# Mutating a nanobody against a 3-hydroxyacyl-CoA dehydrogenase domain protein

The target is the 3-hydroxyacyl-CoA dehydrogenase C-terminal domain-containing protein from Bacteriovoracaceae.

Target sequence: MNHALNLIACKRKWSMASVLVERLKRGFIFMNKENTLVVIENNHPLYATISKHFATRSVEEALSSYETYDLVIDLSPLRTKNKVLFLKELVRTTKAEVISDLSLTWPEMVLQNCPKVSGAMSLLFFSPTQKVETFAKNPAAQKHIDDFLAVIEKSGVNHQDLKVGFHYPRAISMIINEAYFALEENLASPKDIDLAMKFGVNYPLGPIEWGDKIGLKYIVDLLNELYEITEDSRYRVSRELKLKGNQL

Starting nanobody (VHH), numbered sequentially along the chain: QVQLQESGGGLVQAGGSLRLSCAASGGDVDILAMAWFRQAPGKAREFAAGIDLFLERIDYEDSVKGRFTISRDNAKNTMYLQMNSLKPEDTAVYYCAAKVKFTKEGIRSPEAYDYWGKGTQVTVSS

Backbone model:
């Protein structure tokens, strides 16, 4: 009887300790949400999730306010030129550290022109995983990124170097663009293309439906940015993708 | 130094159409927005339609929605205002404006704009 009670008490002690550890972890996943601003558009797929946890401003609102924050998380979907213009104006009115989504940009150009940007992420493109590509200039910036991502139930994959289109946005944009070239040439239906890639290549989504989940405008914007920076013809947008992406 | 040249104004009967053009030249500055403002005699200059080139948005004053269409030809560096179903109330001098600085004022405010054209007269007869 005493051994059975000890075994039961031991199991309950471990179970209660696990609950207490999870409560403490939630408390230790501390980000000063009151001193953090997120620049995000209302149509961003994570807007509802992020606005539950953080003060949010659109790009226009952020430029027209004089609020002070310690940290700005910039999720504006801007290409390089407009991103640099935005970030330069933003830092004129605040001393905040900036972490920016550079998915649609030439990251070296932005980082060189905007020294207050201490880290970057690629959150704009829908992914079937919860992994987010990140970059940080220093460990403190990496902690800010990791803490932010943890609040929205995601985790970072840190890079030492950033490239235009990171890894995932560039790769998936090229795959989707090829699928749209096939549509343009009437080689297969959208459904047949998606089925062929899902079952023939074991993709988690077909490229046509994947493109719809990302948003065709963002794919077109990235491919155009890549083409303008590199002048490499492999980034030329198919006519069919351009037509559908510009309907937004 | 940006220079703005309007054209396409004139006299038209009510229900008719006009297309205004604004050609931008000069200056090596980034244009953040372009807009059409209009001013009737004895009245304040008011926003009619605008393109926010930075945010990639188009905005219309309520009284012109559905009748006016603003567009831009990047190759010609020209903004257009297609004005359909014109009314006598649309009679005004129409000004093209260009915004090159960030301001607290939004694109509907004349104070947001750094460069202005000389204006083109639009007269709608009943």
């Amino acid at each position: 009887m005493n051994h059975a009670l000890n075994l039961i008490a031991c199991k309950r002690k471990w179970s209660m300790a696990s609950v207490l550890v999870e409560r403490l972890k939630r408390g230790f996943i501390f980000m000063n949400k009151e001193n953090t601003l997120v620049v995000i558009e209302n149509n961003h797929p994570l807007y509802a999730t992020i606005s539950k946890h953080f003060a949010t401003r659109s790009v226009e609102e952020a430029l027209s306010s004089y609020e002070t924050y310690d940290l700005v998380i910039d999720l504006s979907p801007l290409r390089t030129k407009n991103k640099v213009l935005f970030l330069k104006e933003l830092v004129r009115t605040t001393k905040a550290e900036v972490i920016s989504d550079l998915s649609l940009t030439w990251p070296e150009m932005v980082l060189q022109n905007c020294p207050k940007v201490s880290g970057a992420m690629s959150l704009l493109f829908f992914s079937p995983t919860q992994k987010v590509e990140t970059f940080a200039k220093n460990p403190a910036a990496q902690k800010h990124i990791d803490d932010f991502l943890a609040v929205i139930e995601k985790s970072g994959v840190n890079h030492q170097d950033l490239k235009v289109g990171f890894h995932y946005p560039r790769a998936i944009s090229m795959i989707i663009n090829e699928a749209y070239f096939a549509l343009e040439e009437n080689l297969a239906s959208p459904k047949d293309i998606d089925l062929a890639m899902k079952f023939g290549v074991n993709y988690p989504l077909g490229p046509i439906e994947w493109g719809d989940k990302i948003g065709l405008k963002y794919i077109v914007d990235l491919l155009n940015e890549l083409y303008e920076i590199t002048e490499d013809s492999r980034y030329r947008v198919s006519r069919e993708l351009k037509l559908k992406g510009n309907q937004l | 130094q940006v220079q703005l040249q309007e054209s396409g104004g004139g006299l038209v009967q009510a229900g008719g159409s006009l297309r205004l053009s604004c050609a931008a030249s000069g200056g090596d500055v980034d244009i953040l927005a372009m807009a059409w403002f209009r001013q009737a005699p004895g009245k304040a200059r008011e926003f009619a339609a605008g393109i926010d080139l930075f945010l990639e948005r188009i905005d219309y004053e309520d009284s012109v929605k559905g009748r006016f269409t603003i567009s831009r030809d990047n190759a010609k560096n020209t903004m257009y205002l297609q004005m359909n179903s014109l009314k006598p109330e649309d009679t005004a001098v129409y000004y093209c404006a260009a915004k090159v600085k960030f301001t607290k004022e939004g694109i509907r405010s004349p104070e947001a704009y750094d460069y202005w054209g000389k204006g083109t007269q639009v007269t709608v007869s009943s």

All structures here are computed models, and all binding outcomes are predictions drawn from them, not measurements.

## Round 1: I107→L

With I107→L installed, the nanobody is predicted to be an equivalent binder. Position 107 lies in CDR3, and at this stage neither isoleucine nor leucine keeps a steady contact with the target. The swap also preserves size and hydrophobicity. The starting design remains the reference, the best design so far and the basis for the next mutation.

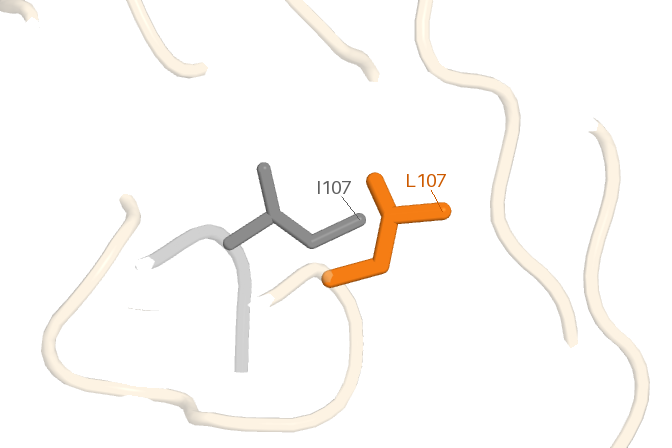
I107→L, with no target residue near enough to draw; close-ups show the old side chain in gray, the new one in orange and target residues in blue. These views use one predicted model apiece and draw its polar contacts as dashes; the discussion ignores those that don't recur across predictions.

## Round 2: F54→Y and S109→D

In this binder, F54→Y with S109→D boosts predicted binding. In CDR2, F54 rests against target V59, L78, N82 and F86 and makes a backbone hydrogen bond to N82. Tyrosine, which adds a hydroxyl to the ring, keeps only V59 and L78. CDR3 position 109 has no lasting contact before or after.

Nearby, binder L55 moves from target V59 to E41 and P77, and binder E56 settles against target K217. Binder D30 loses target L85, and binder F102 loses target L63. These shifts do not clearly explain the gain, and neither mutation can be credited alone. Both enter the reference.

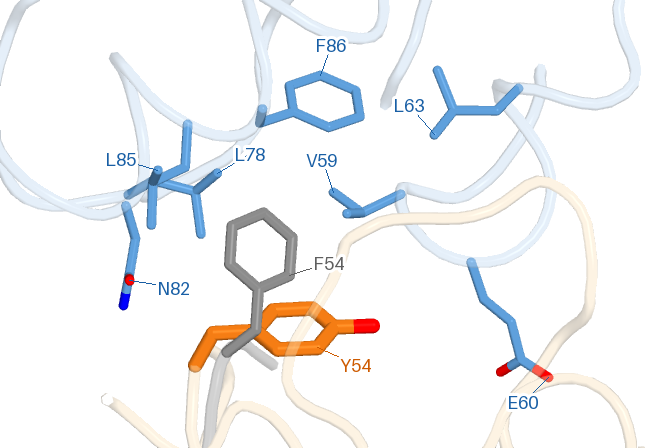
F54→Y among target V59, E60, L63, L78, N82, L85 and F86.

## Round 3: L32→K and E56→N

Taken together, L32→K and E56→N appear to disfavor modelled binding strongly. In the reference, L32 of CDR1 only grazes target N82, while E56 of CDR2 lies against target K217 and L248. The variant cannot be placed reliably, so its contacts are unknown. Adding a charge at 32 or removing an acid beside the target's lysine could each be costly. Neither mutation is kept.

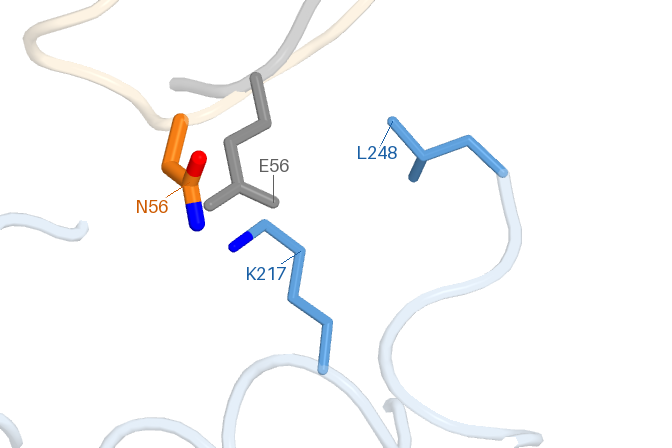
E56→N beside target K217 and L248.

## Round 4: D30→W

Against the reference, D30→W likely loses on predicted binding, and by a wide margin. D30 in CDR1 touches target K81 and forms a salt bridge with it. With tryptophan there is no dependable model of the complex. Its large double ring may fit this site poorly, though no contacts are available to confirm that. D30 stays.

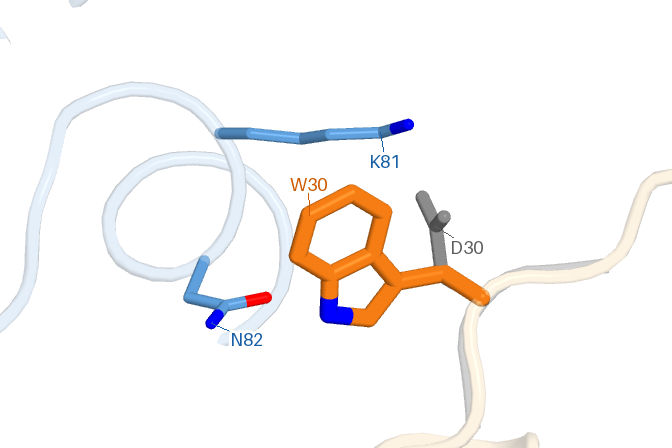
D30→W near target K81 and N82, with the variant laid onto the earlier design's pose.

## Round 5: D52→N

When D52→N is applied, binding to the target is expected to strengthen. This CDR2 position has no steady target contact as either acid or amide, but binder R57 gains a hydrogen bond to target N43. The effect is presumably indirect: removing a negative charge may alter how the loop or its arginine sits. N52 joins Y54 and D109 in the reference.

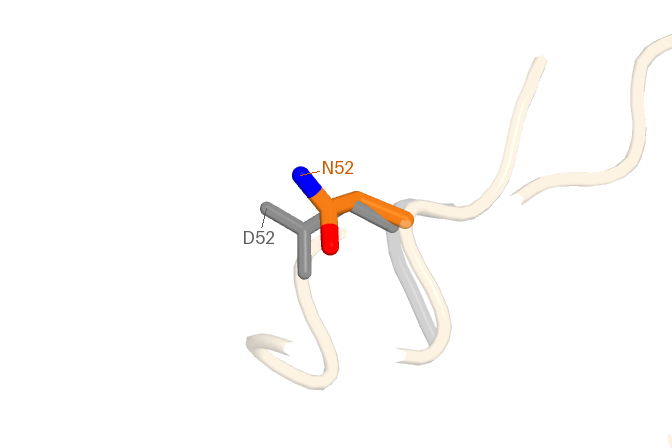
D52→N, with no target residue close enough to be shown.

## Round 6: I107→F

The predicted outcome of I107→F is no real change in binding. In the current reference, I107 leans on target E60 and makes a backbone hydrogen bond to it. Phenylalanine keeps the packing without that bond, while binder N52 gains a hydrogen bond to the same glutamate. The two changes may offset each other. The reference keeps I107.

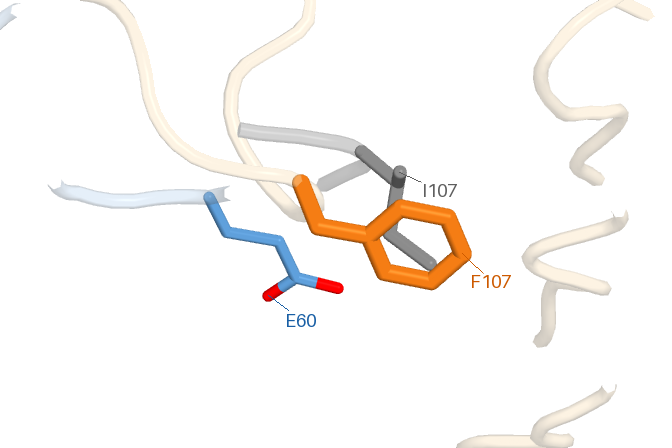
I107→F next to target E60.

## Round 7: Y54→M

With Y54→M installed, the nanobody is predicted to be a far inferior binder. Y54 contacts target V59 and L78, whereas methionine contacts L78 and N82. Binder F102 also loses target V59, although binder E56 gains a salt bridge to target K217. A flexible chain probably cannot replace a broad, rigid ring on this hydrophobic surface. Y54 is retained.

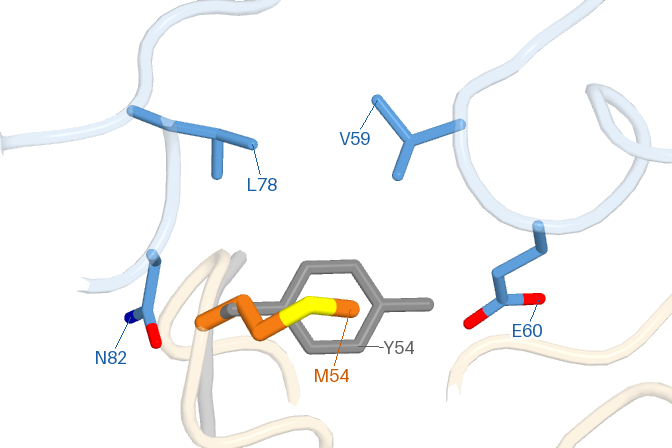
Y54→M with target V59, E60, L78 and N82.

## Round 8: E56→H

In this binder, E56→H does not appreciably alter computed binding. Histidine sits against target K217 as glutamate does, and adds a hydrogen bond to target D221. Elsewhere, binder N52 gains a hydrogen bond to target E60 and binder I58 reaches target L248, while binder I107 loses its backbone bond to E60. This charged region seems to accept an alternative polar arrangement without benefiting from it. E56 stays.

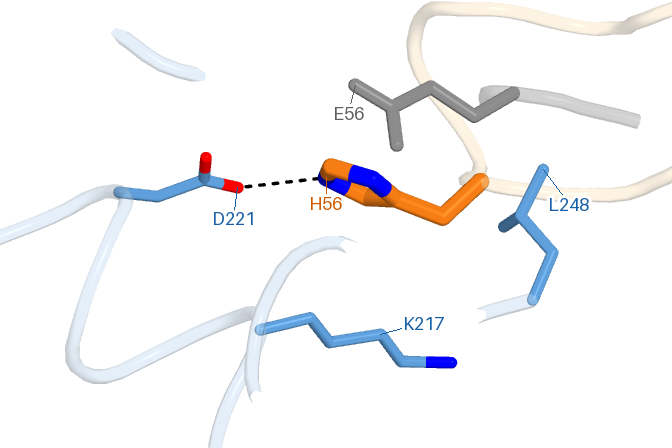
E56→H alongside target K217, D221 and L248.

## Round 9: K104→V

Taken on its own, K104→V appears to disfavor binding in the model. K104 in CDR3 lies along target L63 and S64, but valine reaches only L63. Lysine's long hydrocarbon stem can serve as a packing surface, so the shorter reach of valine is a plausible cause. The mutation is dropped.

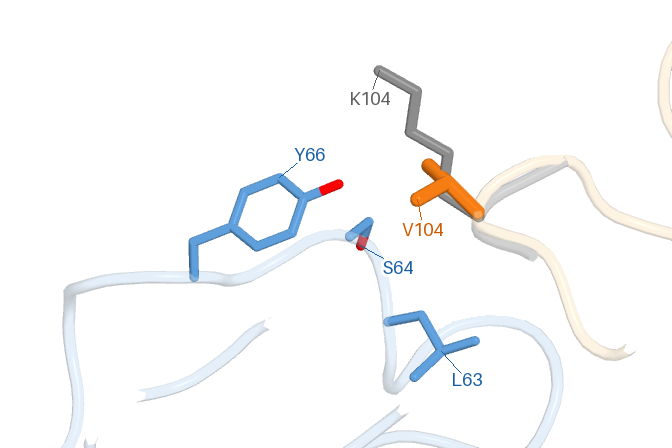
K104→V near target L63, S64 and Y66.

## Round 10: D30→P and G106→Y

Against the reference, D30→P with G106→Y likely loses on predicted binding. Proline touches target K81 and L85 but cannot form the aspartate's salt bridge to K81. In CDR3, G106 only brushes target E60, whereas tyrosine rests on E60 and E61. Binder E56 gains a salt bridge to target K217, and binder I107 loses its backbone bond to target E60.

Adding a proline and removing a glycine both restrict the backbone, so either loop may be strained, but the effects cannot be separated. Neither mutation is carried forward.

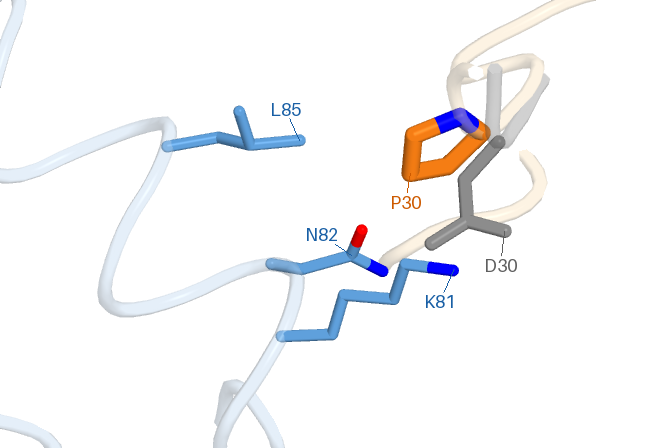
D30→P with target K81, N82 and L85.

## Round 11: L55→H

When L55→H is applied, binding is expected to weaken sharply. L55 in CDR2 nestles against target E41 and P77. Histidine stays on E41, hydrogen-bonds to it and makes a backbone bond to target N43, but leaves P77. Binder R57 loses its hydrogen bond to N43 and binder I107 its backbone bond to target E60, while binder F102 picks up target L78. The new polar contacts apparently fail to make up for the lost nonpolar packing and existing bonds. L55 remains.

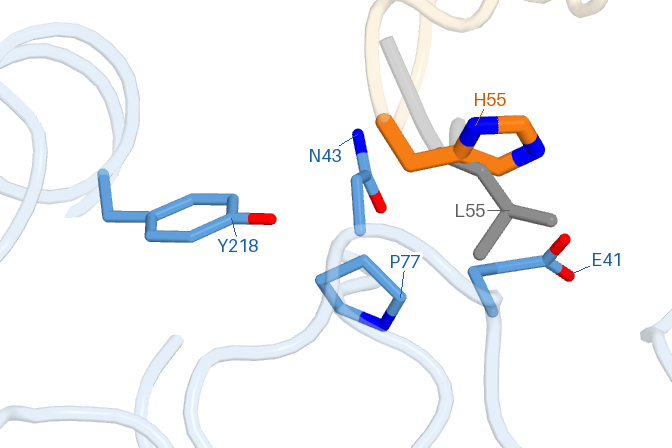
L55→H near target E41, N43, P77 and Y218, with the old binder laid onto the new pose.

## Round 12: D30→Y

The predicted outcome of D30→Y is a gain in binding. Tyrosine gives up the salt bridge to target K81 but spreads across K81, N82 and L85 and hydrogen-bonds to N82. Binder Y54 now also touches target N82, and binder E56 forms a salt bridge with target K217.

A single ring with a polar tip seems to suit this helix better than the aspartate does. Since tryptophan fares much worse, shape and hydroxyl placement probably matter more than bulk. Y30 enters the reference.

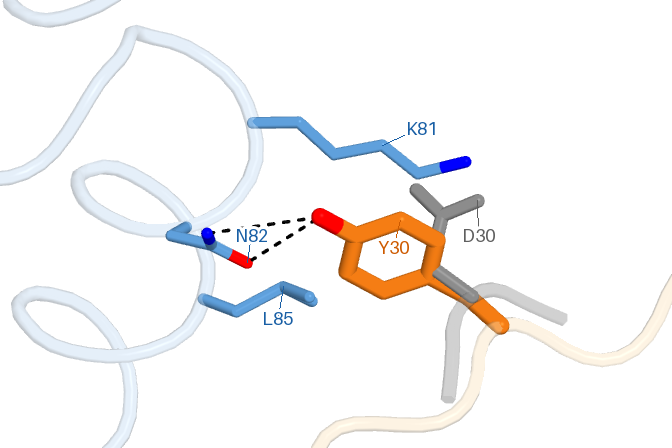
D30→Y against target K81, N82 and L85.

## Round 13: F102→L and R108→I

With F102→L and R108→I installed, the nanobody is expected to be a much poorer binder. Both positions are in CDR3: F102 covers target V59, L85, F86 and E89, while R108 hardly reaches target E60. The variant yields no trustworthy complex. Losing the well-packed ring is the more obvious suspect, but a role for R108→I cannot be excluded. Both mutations are discarded.

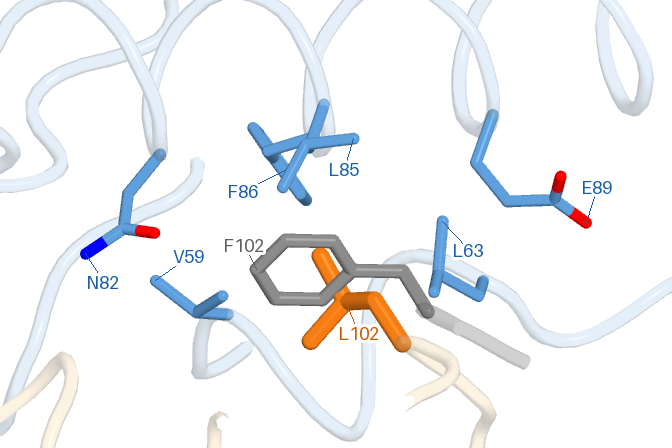
F102→L among target V59, L63, N82, L85, F86 and E89.

## Round 14: Y54→H

In this binder, Y54→H greatly reduces predicted binding. Y54 lies against target V59, L78 and N82, and the histidine variant finds no well-defined position on the target. Histidine is aromatic, but smaller and more polar than tyrosine or phenylalanine. Together with the methionine result, this suggests a preference for a largely nonpolar six-membered ring. Y54 stays.

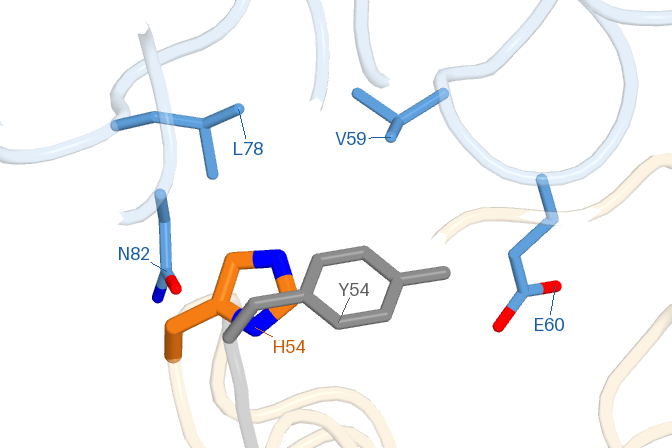
Y54→H beside target V59, E60, L78 and N82.

## Round 15: L55→D and F102→Y

Taken as a pair, L55→D and F102→Y appear to disfavor computed binding heavily. In the reference, L55 contacts target E41, V59, P77 and L78, and binder F102 contacts target V59, L85, F86 and E89. The variant's placement is too uncertain to give contacts. Aspartate would bring a negative charge next to target E41, and tyrosine might bury an unpaired hydroxyl. Either or both could be responsible, and neither is kept.

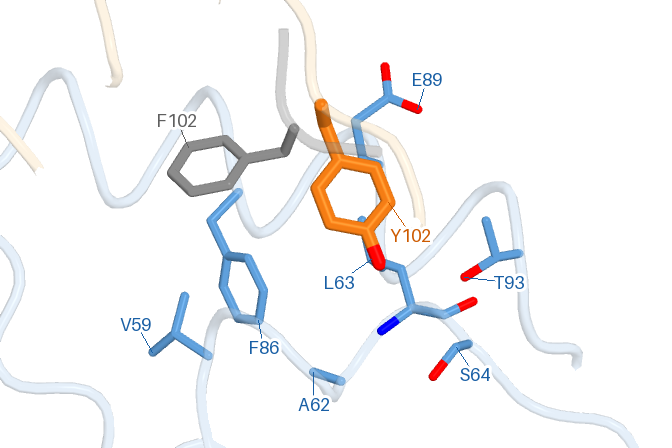
F102→Y near target V59, L63, F86, E89 and T93, with the variant laid onto the earlier design's pose.

## The design with D30→Y, D52→N, F54→Y and S109→D

The best design overall is the reference from round 12. It is predicted to bind far better than the starting nanobody, and its interface is modelled with confidence.

Final sequence: QVQLQESGGGLVQAGGSLRLSCAASGGDVYILAMAWFRQAPGKAREFAAGINLYLERIDYEDSVKGRFTISRDNAKNTMYLQMNSLKPEDTAVYYCAAKVKFTKEGIRDPEAYDYWGKGTQVTVSS

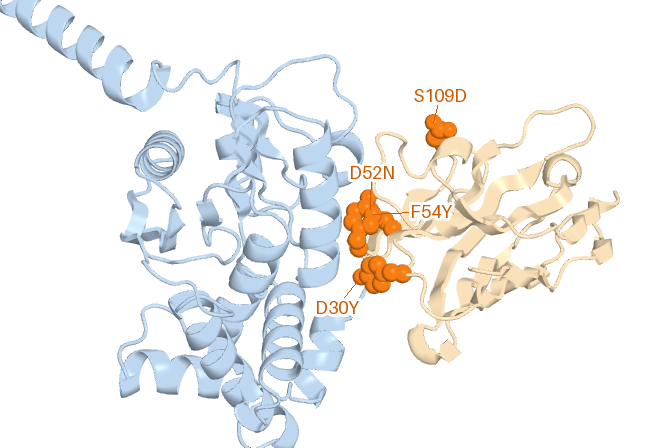
The whole final complex, with the target in pale blue, the binder in pale orange and the side chains that differ from the start as orange spheres.

## What this target wants from a binder

The predictions favor aromatic and nonpolar side chains over target V59, P77, L78, L85 and F86. The binder supplies these with tyrosine at 54, leucine at 55 and phenylalanine at 102, although 102 is only ever changed alongside another position. Tyrosine at binder position 30 extends the packing along target K81, N82 and L85 and adds a hydrogen bond.

Around this core, the favored model pairs binder E56 with target K217, and binder R57 with target E41 and N43. Histidine is tolerated at 56, and neutral asparagine is preferred to aspartate at 52. In CDR3, long lysine does better than valine at 104, beside target L63, while 107, beside target E60, accepts isoleucine, leucine or phenylalanine.

The predictions disfavor tryptophan at 30, methionine or histidine at 54, and histidine at 55. They also count against L32→K with E56→N, D30→P with G106→Y, F102→L with R108→I, and L55→D with F102→Y, each judged only as a pair. New hydrogen bonds and salt bridges do not appear to compensate for disrupted packing in the core.